Student: What is the target here, and what are we starting from?

Tutor: The target is RlpA, a bacterial enzyme that cuts the glycan strands of peptidoglycan. The binder is an antibody Fv, a VH and a VL, with each chain numbered straight through from its first residue. Every structure and every verdict on binding comes from a computed estimate of the interface, not from an experiment.

Target sequence: MTFPLRWLWWLPVVLLVQSCSSDPVPPVAPAAPNVTVQGMASYYGARHHGRKTASGERFNKDALTAAHRTLPFGTRVRVTNLNNRKSVIVRINDRGPYARGRIIDLSEQAARELNMIRQGVARVELERLE

Starting design: VH: EVQLQESGPSLVKPSQTLSLTCSVTGDSISSYLWSWIRKFPGNKLEYMGYINQFGDTYYHPSLKSRISITRDTSKNQYYLQLNSVTTEDTATYYCASGLEDVWGAGTTVTVSS VL: DIVLTQSPATLSVTPGDSVSLSCRASQSVGGDLHWYQQKSHESPRLLIKYASTLNSGIPSRFSGSGSGTDFTLSINSVETEDFGMYFCQQDDDDHVTFGGGTKLEIK

Student: What does the target's site look like, and how does the starting design sit on it?

Tutor: It is mostly loops, with some strand and helix, and it is rich in positive charge: Arg47, Lys86, Arg112 and Arg118. Arg118 is central. VH Leu33, Tyr47 and Tyr50 pack on it, and VH Glu100 and VL Asp91 form salt bridges with it. VL Asp92 pairs with Lys86 and VL Asp94 with Arg112. At the VH edge, Phe54 lies against target Tyr43, Tyr44, Gly45 and Arg47.

Student: The first candidate combines L99Y in VH with D32A and Q89W in VL. What were those residues doing?

Tutor: VH Leu99, in CDR-H3, packs on target Gln119. VL Asp32, in CDR-L1, hydrogen-bonds to Asn84 and Asn115 and forms a salt bridge with Lys86. VL Gln89 only grazes Arg118. The candidate comes out behind the starting design in the prediction. Its placement is too uncertain for new contacts to be read. Alanine has no charge to offer Lys86, which may be part of the cost.

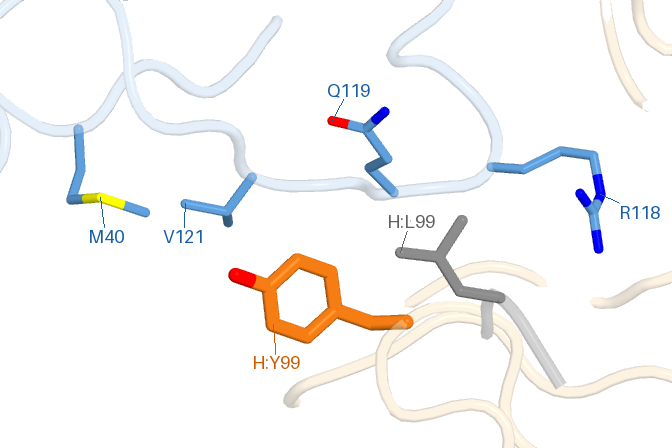
VH L99Y laid onto the earlier design's pose, with the old side chain in gray, the new one in orange, and target Met40, Arg118, Gln119 and Val121 in blue. These views use one predicted model apiece and draw its polar contacts as dashes; the discussion ignores those that don't recur across predictions.

Student: Back to the starting design, then. What about N52T and L99V in VH, with D91K in VL?

Tutor: VH Asn52 lightly touches Tyr43, and Leu99 packs on Gln119. VL Asp91, in CDR-L3, does more: its backbone hydrogen-bonds to Asn115, and it packs on and salt-bridges Arg118. In the prediction this candidate, too, comes out behind. No new contacts can be trusted, but a lysine at 91 would bring positive charge towards Arg118, a likely source of repulsion.

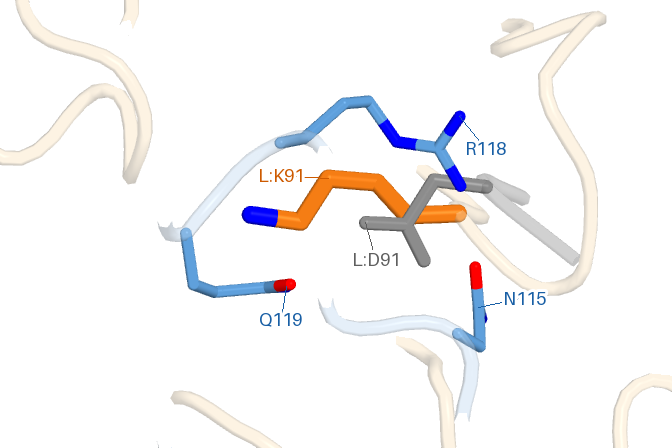
VL D91K, shown with target Asn115, Arg118 and Gln119.

Student: Next come D56V in VH and D32K in VL, on the same starting design. Which contacts are at stake?

Tutor: The side chain of VH Asp56, in CDR-H2, hydrogen-bonds to the backbone of Ala46, while VL Asp32 holds Asn84, Asn115 and Lys86. Again the prediction puts the candidate behind, without a dependable pose. Both substitutions look costly on paper: valine's side chain cannot hydrogen-bond, and Lys32 would face Lys86 with like charge.

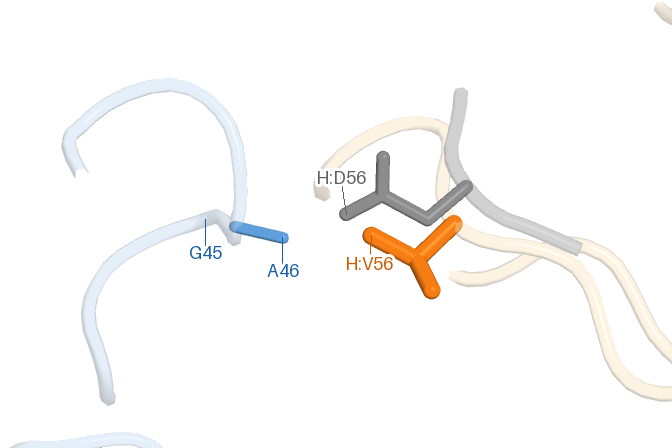
VH D56V laid onto the earlier design's pose, near target Gly45 and Ala46.

Student: Now G98N and E100N in VH, with Y50F in VL. Does the starting design use all three?

Tutor: Unequally. VH Gly98 just brushes Arg118, whereas Glu100 forms a salt bridge with it. VL Tyr50, in CDR-L2, packs on Asn83 and Asn84 and hydrogen-bonds to Gln119. The trio comes out behind, and the model does not settle on a binding mode. Losing Glu100's charge beside Arg118 may contribute, but the three changes cannot be separated.

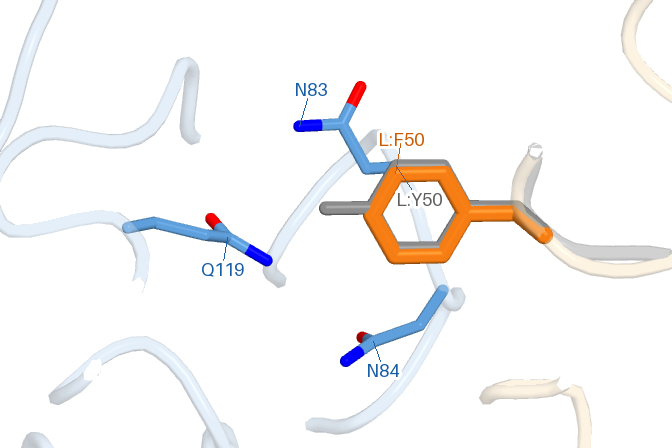
VL Y50F laid onto the earlier design's pose, with target Asn83, Asn84 and Gln119.

Student: The next candidate has Y50R and E100Q in VH and D91P in VL. All three positions face Arg118, don't they?

Tutor: Yes. VH Tyr50 packs on it, VH Glu100 pairs with it, and VL Asp91 does both while its backbone bonds to Asn115. Predicted binding falls behind the starting design once more, with no reliable contacts to report. The likely trouble is charge: two acids disappear and an arginine arrives, all close to a target arginine.

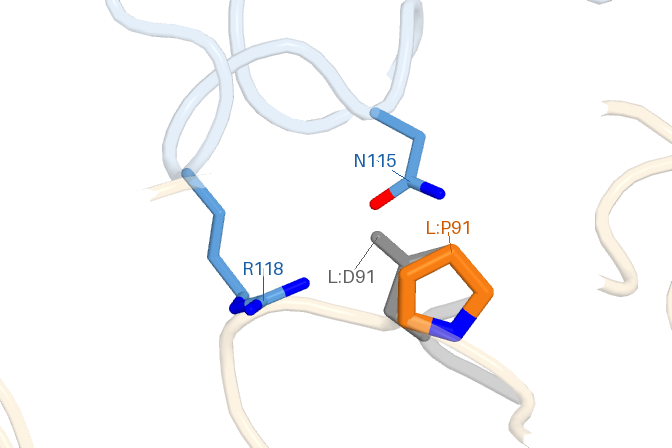
VL D91P laid onto the earlier design's pose, beside target Asn115 and Arg118.

Student: What if Y32G and D56S in VH are joined by Y50T in VL?

Tutor: VH Tyr32 has no steady contact with the target. VH Asp56 bonds to the backbone of Ala46, and VL Tyr50 covers Asn83 and Asn84 and reaches Gln119. The starting design keeps its place, as this candidate comes out behind in the prediction. Its pose is unclear. Threonine lacks tyrosine's ring, so less surface is probably left to cover the two asparagines.

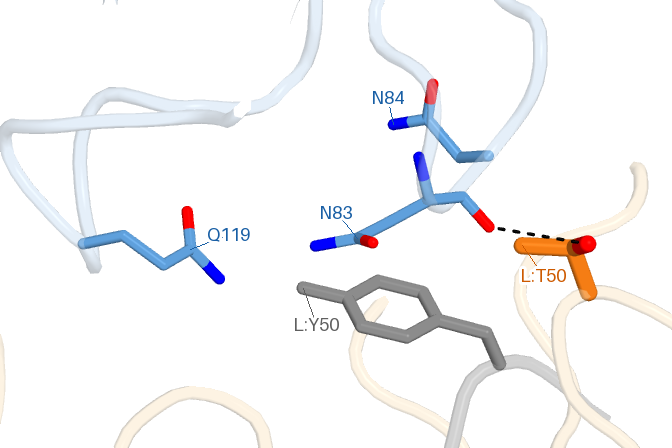
VL Y50T, with target Asn83, Asn84 and Gln119 drawn.

Student: Y50T returns in the next one, with F54D and L99I in VH. What does Phe54 contribute?

Tutor: A broad contact: it packs on Tyr43, Tyr44, Gly45 and Arg47, and its backbone hydrogen-bonds to Arg47. VH Leu99 packs on Gln119, and VL Tyr50 is as before. The result is behind the starting design, again without a pose to rely on. Aspartate might seem suited to Arg47, but it gives up the aromatic surface next to the two target tyrosines, which may matter more.

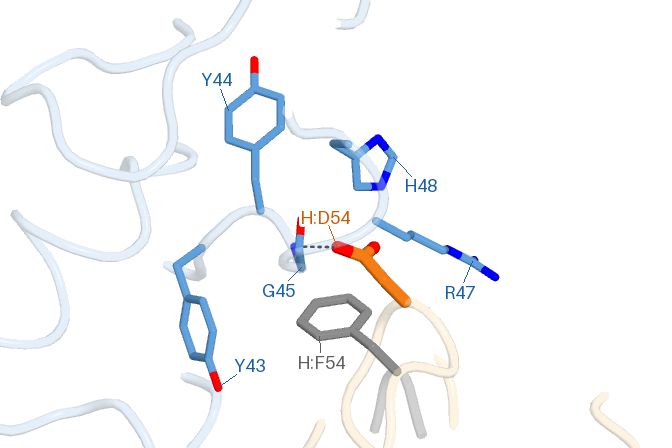
VH F54D, surrounded by target Tyr43, Tyr44, Gly45, Arg47 and His48.

Student: And L33F with S35R in VH, again with Y50T in VL?

Tutor: VH Leu33 packs on Arg118, VH Ser35 barely meets it, and VL Tyr50 has the contacts already described. Here too the candidate comes out behind in the prediction, and its new contacts are unresolved. Arg35 would add a positive charge near Arg118, so repulsion is a reasonable suspicion.

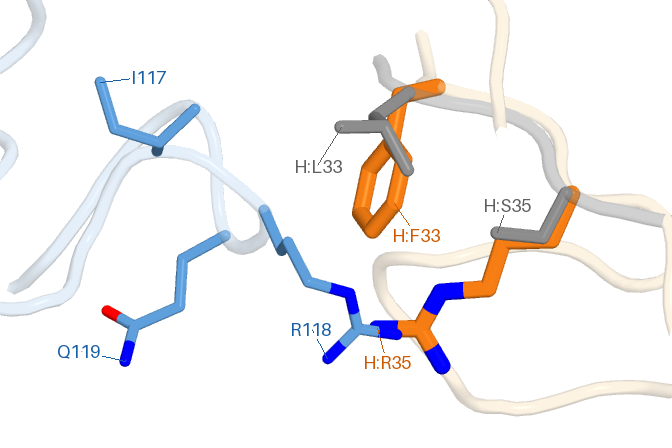
VH L33F and S35R laid onto the earlier design's pose, with target Ile117, Arg118 and Gln119.

Student: The next candidate changes only VH: Q53R and G98N. Those seem to be quiet positions.

Tutor: They are. Gln53 lightly touches Tyr43 and Gly120, and Gly98 lightly touches Arg118. This pair comes out ahead in the prediction and becomes the best design so far. The side chain of Arg53 now hydrogen-bonds to Ser42 and to the backbone of Gly120, though it lies near Arg102, a like charge. Asn98's side chain bonds to the backbone of Gln119. Longer polar side chains probably help here, but the pair does not show which matters more.

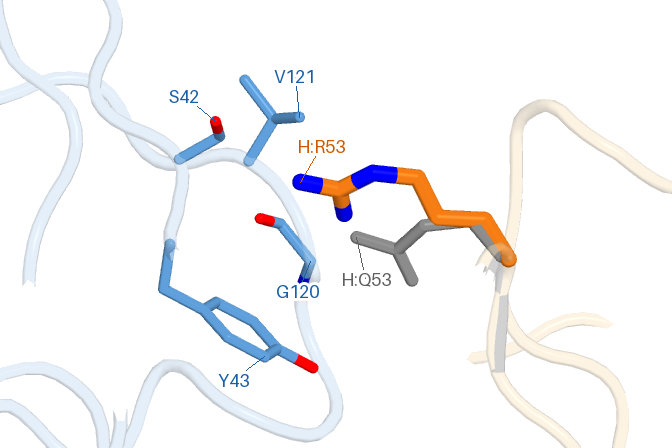
VH Q53R, with target Ser42, Tyr43, Gly120 and Val121.

Student: So Arg53 and Asn98 are carried forward. What happens with R53G and N98H in VH and Y50N in VL?

Tutor: Those two VH residues hold the hydrogen bonds just described, and VL Tyr50 still packs on Asn83 and Asn84 and bonds to Gln119. The candidate comes out far behind the best design so far, and its binding mode is lost in the model. Glycine has no side chain with which to replace Arg53's bonds, a plausible part of the drop.

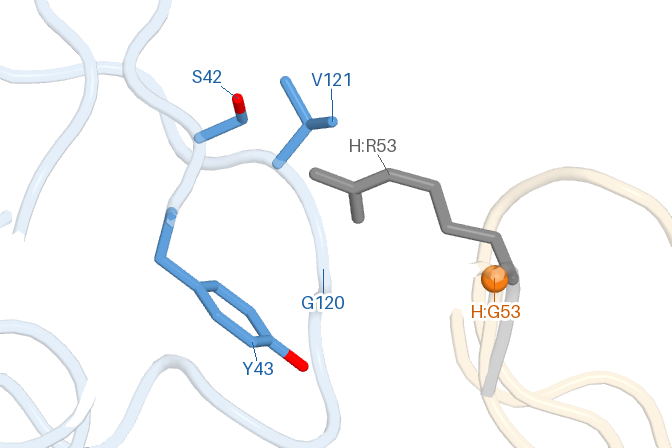
VH R53G laid onto the earlier design's pose, near target Ser42, Tyr43, Gly120 and Val121.

Student: I29V and S30T in VH look conservative. Do they touch the target?

Tutor: Neither original residue has a steady contact with it. The prediction comes out level, so the best design so far stays unchanged. Val29 and Thr30 make no steady contact either, which fits two small changes away from the interface.

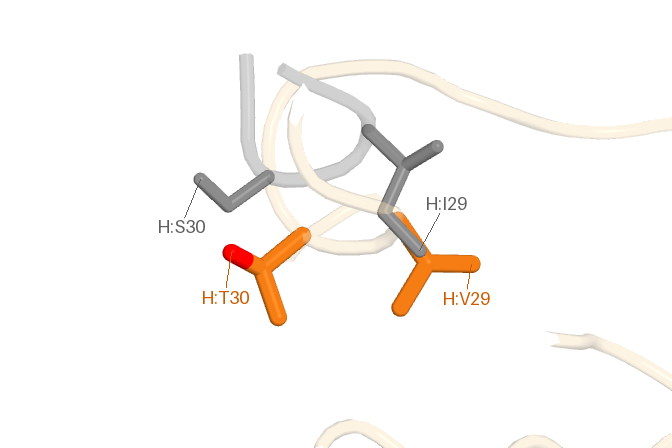
VH I29V and S30T, with no target residue close enough to be drawn.

Student: Then L99P in VH with D91T in VL?

Tutor: VH Leu99 packs on Gln119. VL Asp91 pairs with and packs on Arg118, and its backbone holds Asn115. Together the substitutions come out far behind in the prediction, with no trustworthy contacts in their place. Threonine is polar but uncharged, so the salt bridge with Arg118 cannot form.

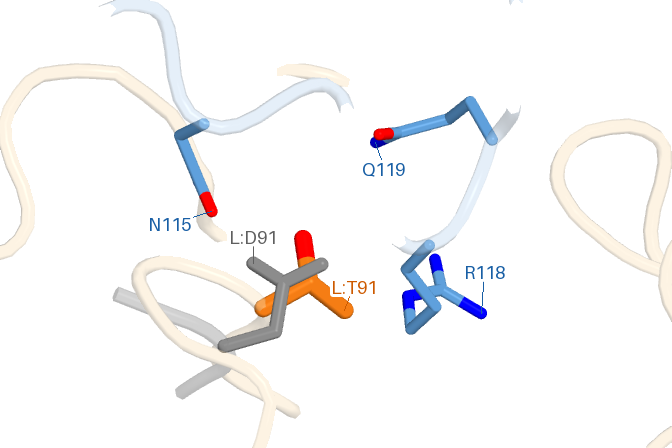
VL D91T, with target Asn115, Arg118 and Gln119.

Student: How about N52D and R53Y, both in VH?

Tutor: Asn52 makes slight contact with Tyr43, while Arg53 bonds to Ser42 and to the backbone of Gly120. Far behind is the verdict, and the new pose is not dependable. Tyrosine is polar at its tip but may not replace both of arginine's hydrogen bonds. What Asp52 adds to the loss is unknown.

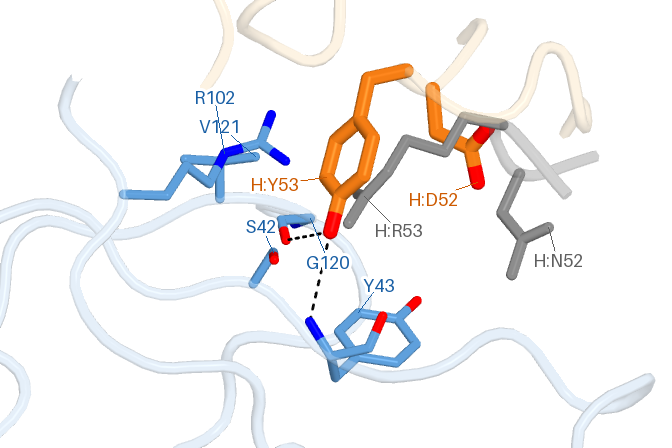
VH R53Y and N52D, with target Ser42, Tyr43, Arg102, Gly120 and Val121.

Student: The next candidate pairs F54H in VH with D92N in VL. Histidine is still aromatic, so what changes?

Tutor: In the best design so far, VH Phe54 packs on Tyr43, Tyr44 and Gly45, and VL Asp92 forms a salt bridge with Lys86. This candidate also comes out far behind in the prediction, with no settled contacts. Histidine is smaller and more polar than phenylalanine, and Asn92 has no charge for Lys86. Either could hurt.

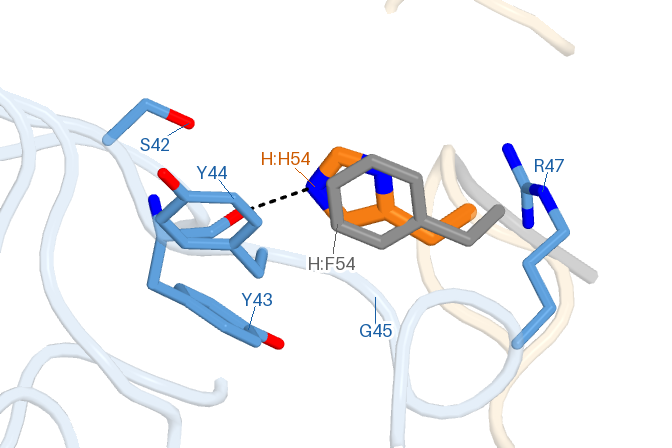
VH F54H, with target Ser42, Tyr43, Tyr44, Gly45 and Arg47.

Student: And E100P in VH with Y50F and D93N in VL?

Tutor: By now VH Glu100 has no steady contact with the target. VL Tyr50 packs on Asn83 and Asn84 and bonds to Gln119, and VL Asp93 only skims Asn115. This candidate comes out far ahead and becomes the best design so far. Asn93's side chain hydrogen-bonds to the backbone of Arg112 and Ile117 and to Asn115. Its backbone also bonds to Asn115, and it packs on all three. Phe50 packs on Asn83 and Gln119, while Pro100 merely grazes Arg118.

Elsewhere, VH Leu33 gains Ile117, and VH Ser35 and the backbone of Asn98 bond to Arg118. In exchange, VH Tyr50's packing, Asn98's side-chain bond to Gln119 and VL Asp91's salt bridge are lost. A neutral, polar Asn93 probably suits this loop, but the three substitutions are not tested apart.

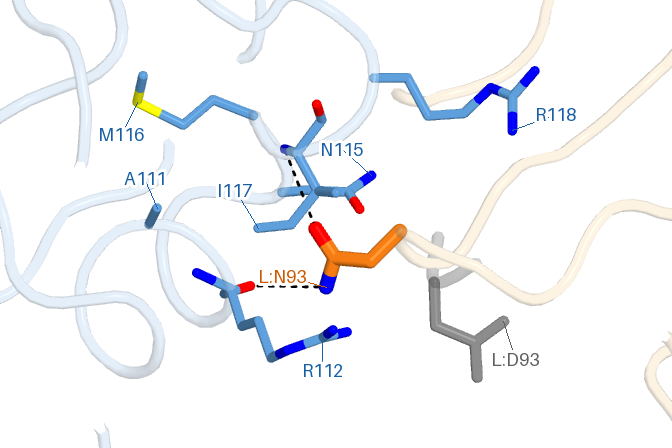
VL D93N, with target Ala111, Arg112, Asn115, Met116, Ile117 and Arg118.

Student: Which design is the overall best, then?

Tutor: This last one, far ahead of the starting design in the prediction. It carries Q53R, G98N and E100P in VH, and Y50F and D93N in VL.

Final design: VH: EVQLQESGPSLVKPSQTLSLTCSVTGDSISSYLWSWIRKFPGNKLEYMGYINRFGDTYYHPSLKSRISITRDTSKNQYYLQLNSVTTEDTATYYCASNLPDVWGAGTTVTVSS VL: DIVLTQSPATLSVTPGDSVSLSCRASQSVGGDLHWYQQKSHESPRLLIKFASTLNSGIPSRFSGSGSGTDFTLSINSVETEDFGMYFCQQDDNDHVTFGGGTKLEIK

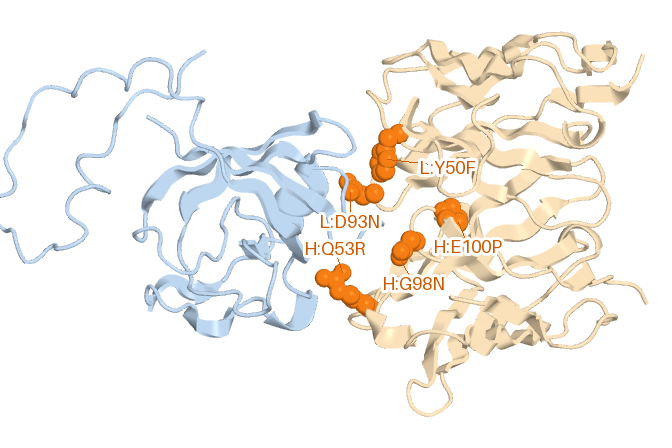
The whole final complex, with the target in pale blue, the binder in pale orange, and the side chains that differ from the start as orange spheres.

Student: What does this target want from a binder?

Tutor: The predictions favor a polar and acidic VL face. Asp32 suits Lys86, Asn84 and Asn115, and both alanine and lysine there sit in losing candidates. Asp91 is best kept: lysine, proline and threonine all fail in combination, even though the final pose keeps only its packing on Arg118 and its backbone bond to Asn115. Asp94 pairs with Arg112, and Asn93 suits the loop from Arg112 to Ile117. At VL 50 an aromatic ring looks useful. Phenylalanine appears in one losing and one winning candidate, threonine and asparagine only in losing ones.

On VH, they favor a large aromatic residue at 54 against Tyr43 and Tyr44, an acid at 56 for the backbone of Ala46, and arginine at 53 for Gly120. Leu99 is safest left alone, since every replacement tried falls behind, always alongside other changes. Position 100 does not strictly need its acid, as proline is in the best design. What to avoid is added positive charge near Arg118 or Lys86, and small side chains where broad contact is needed. Because most substitutions come in groups, these are leanings, not proven rules, and whether any of these designs really binds is unknown.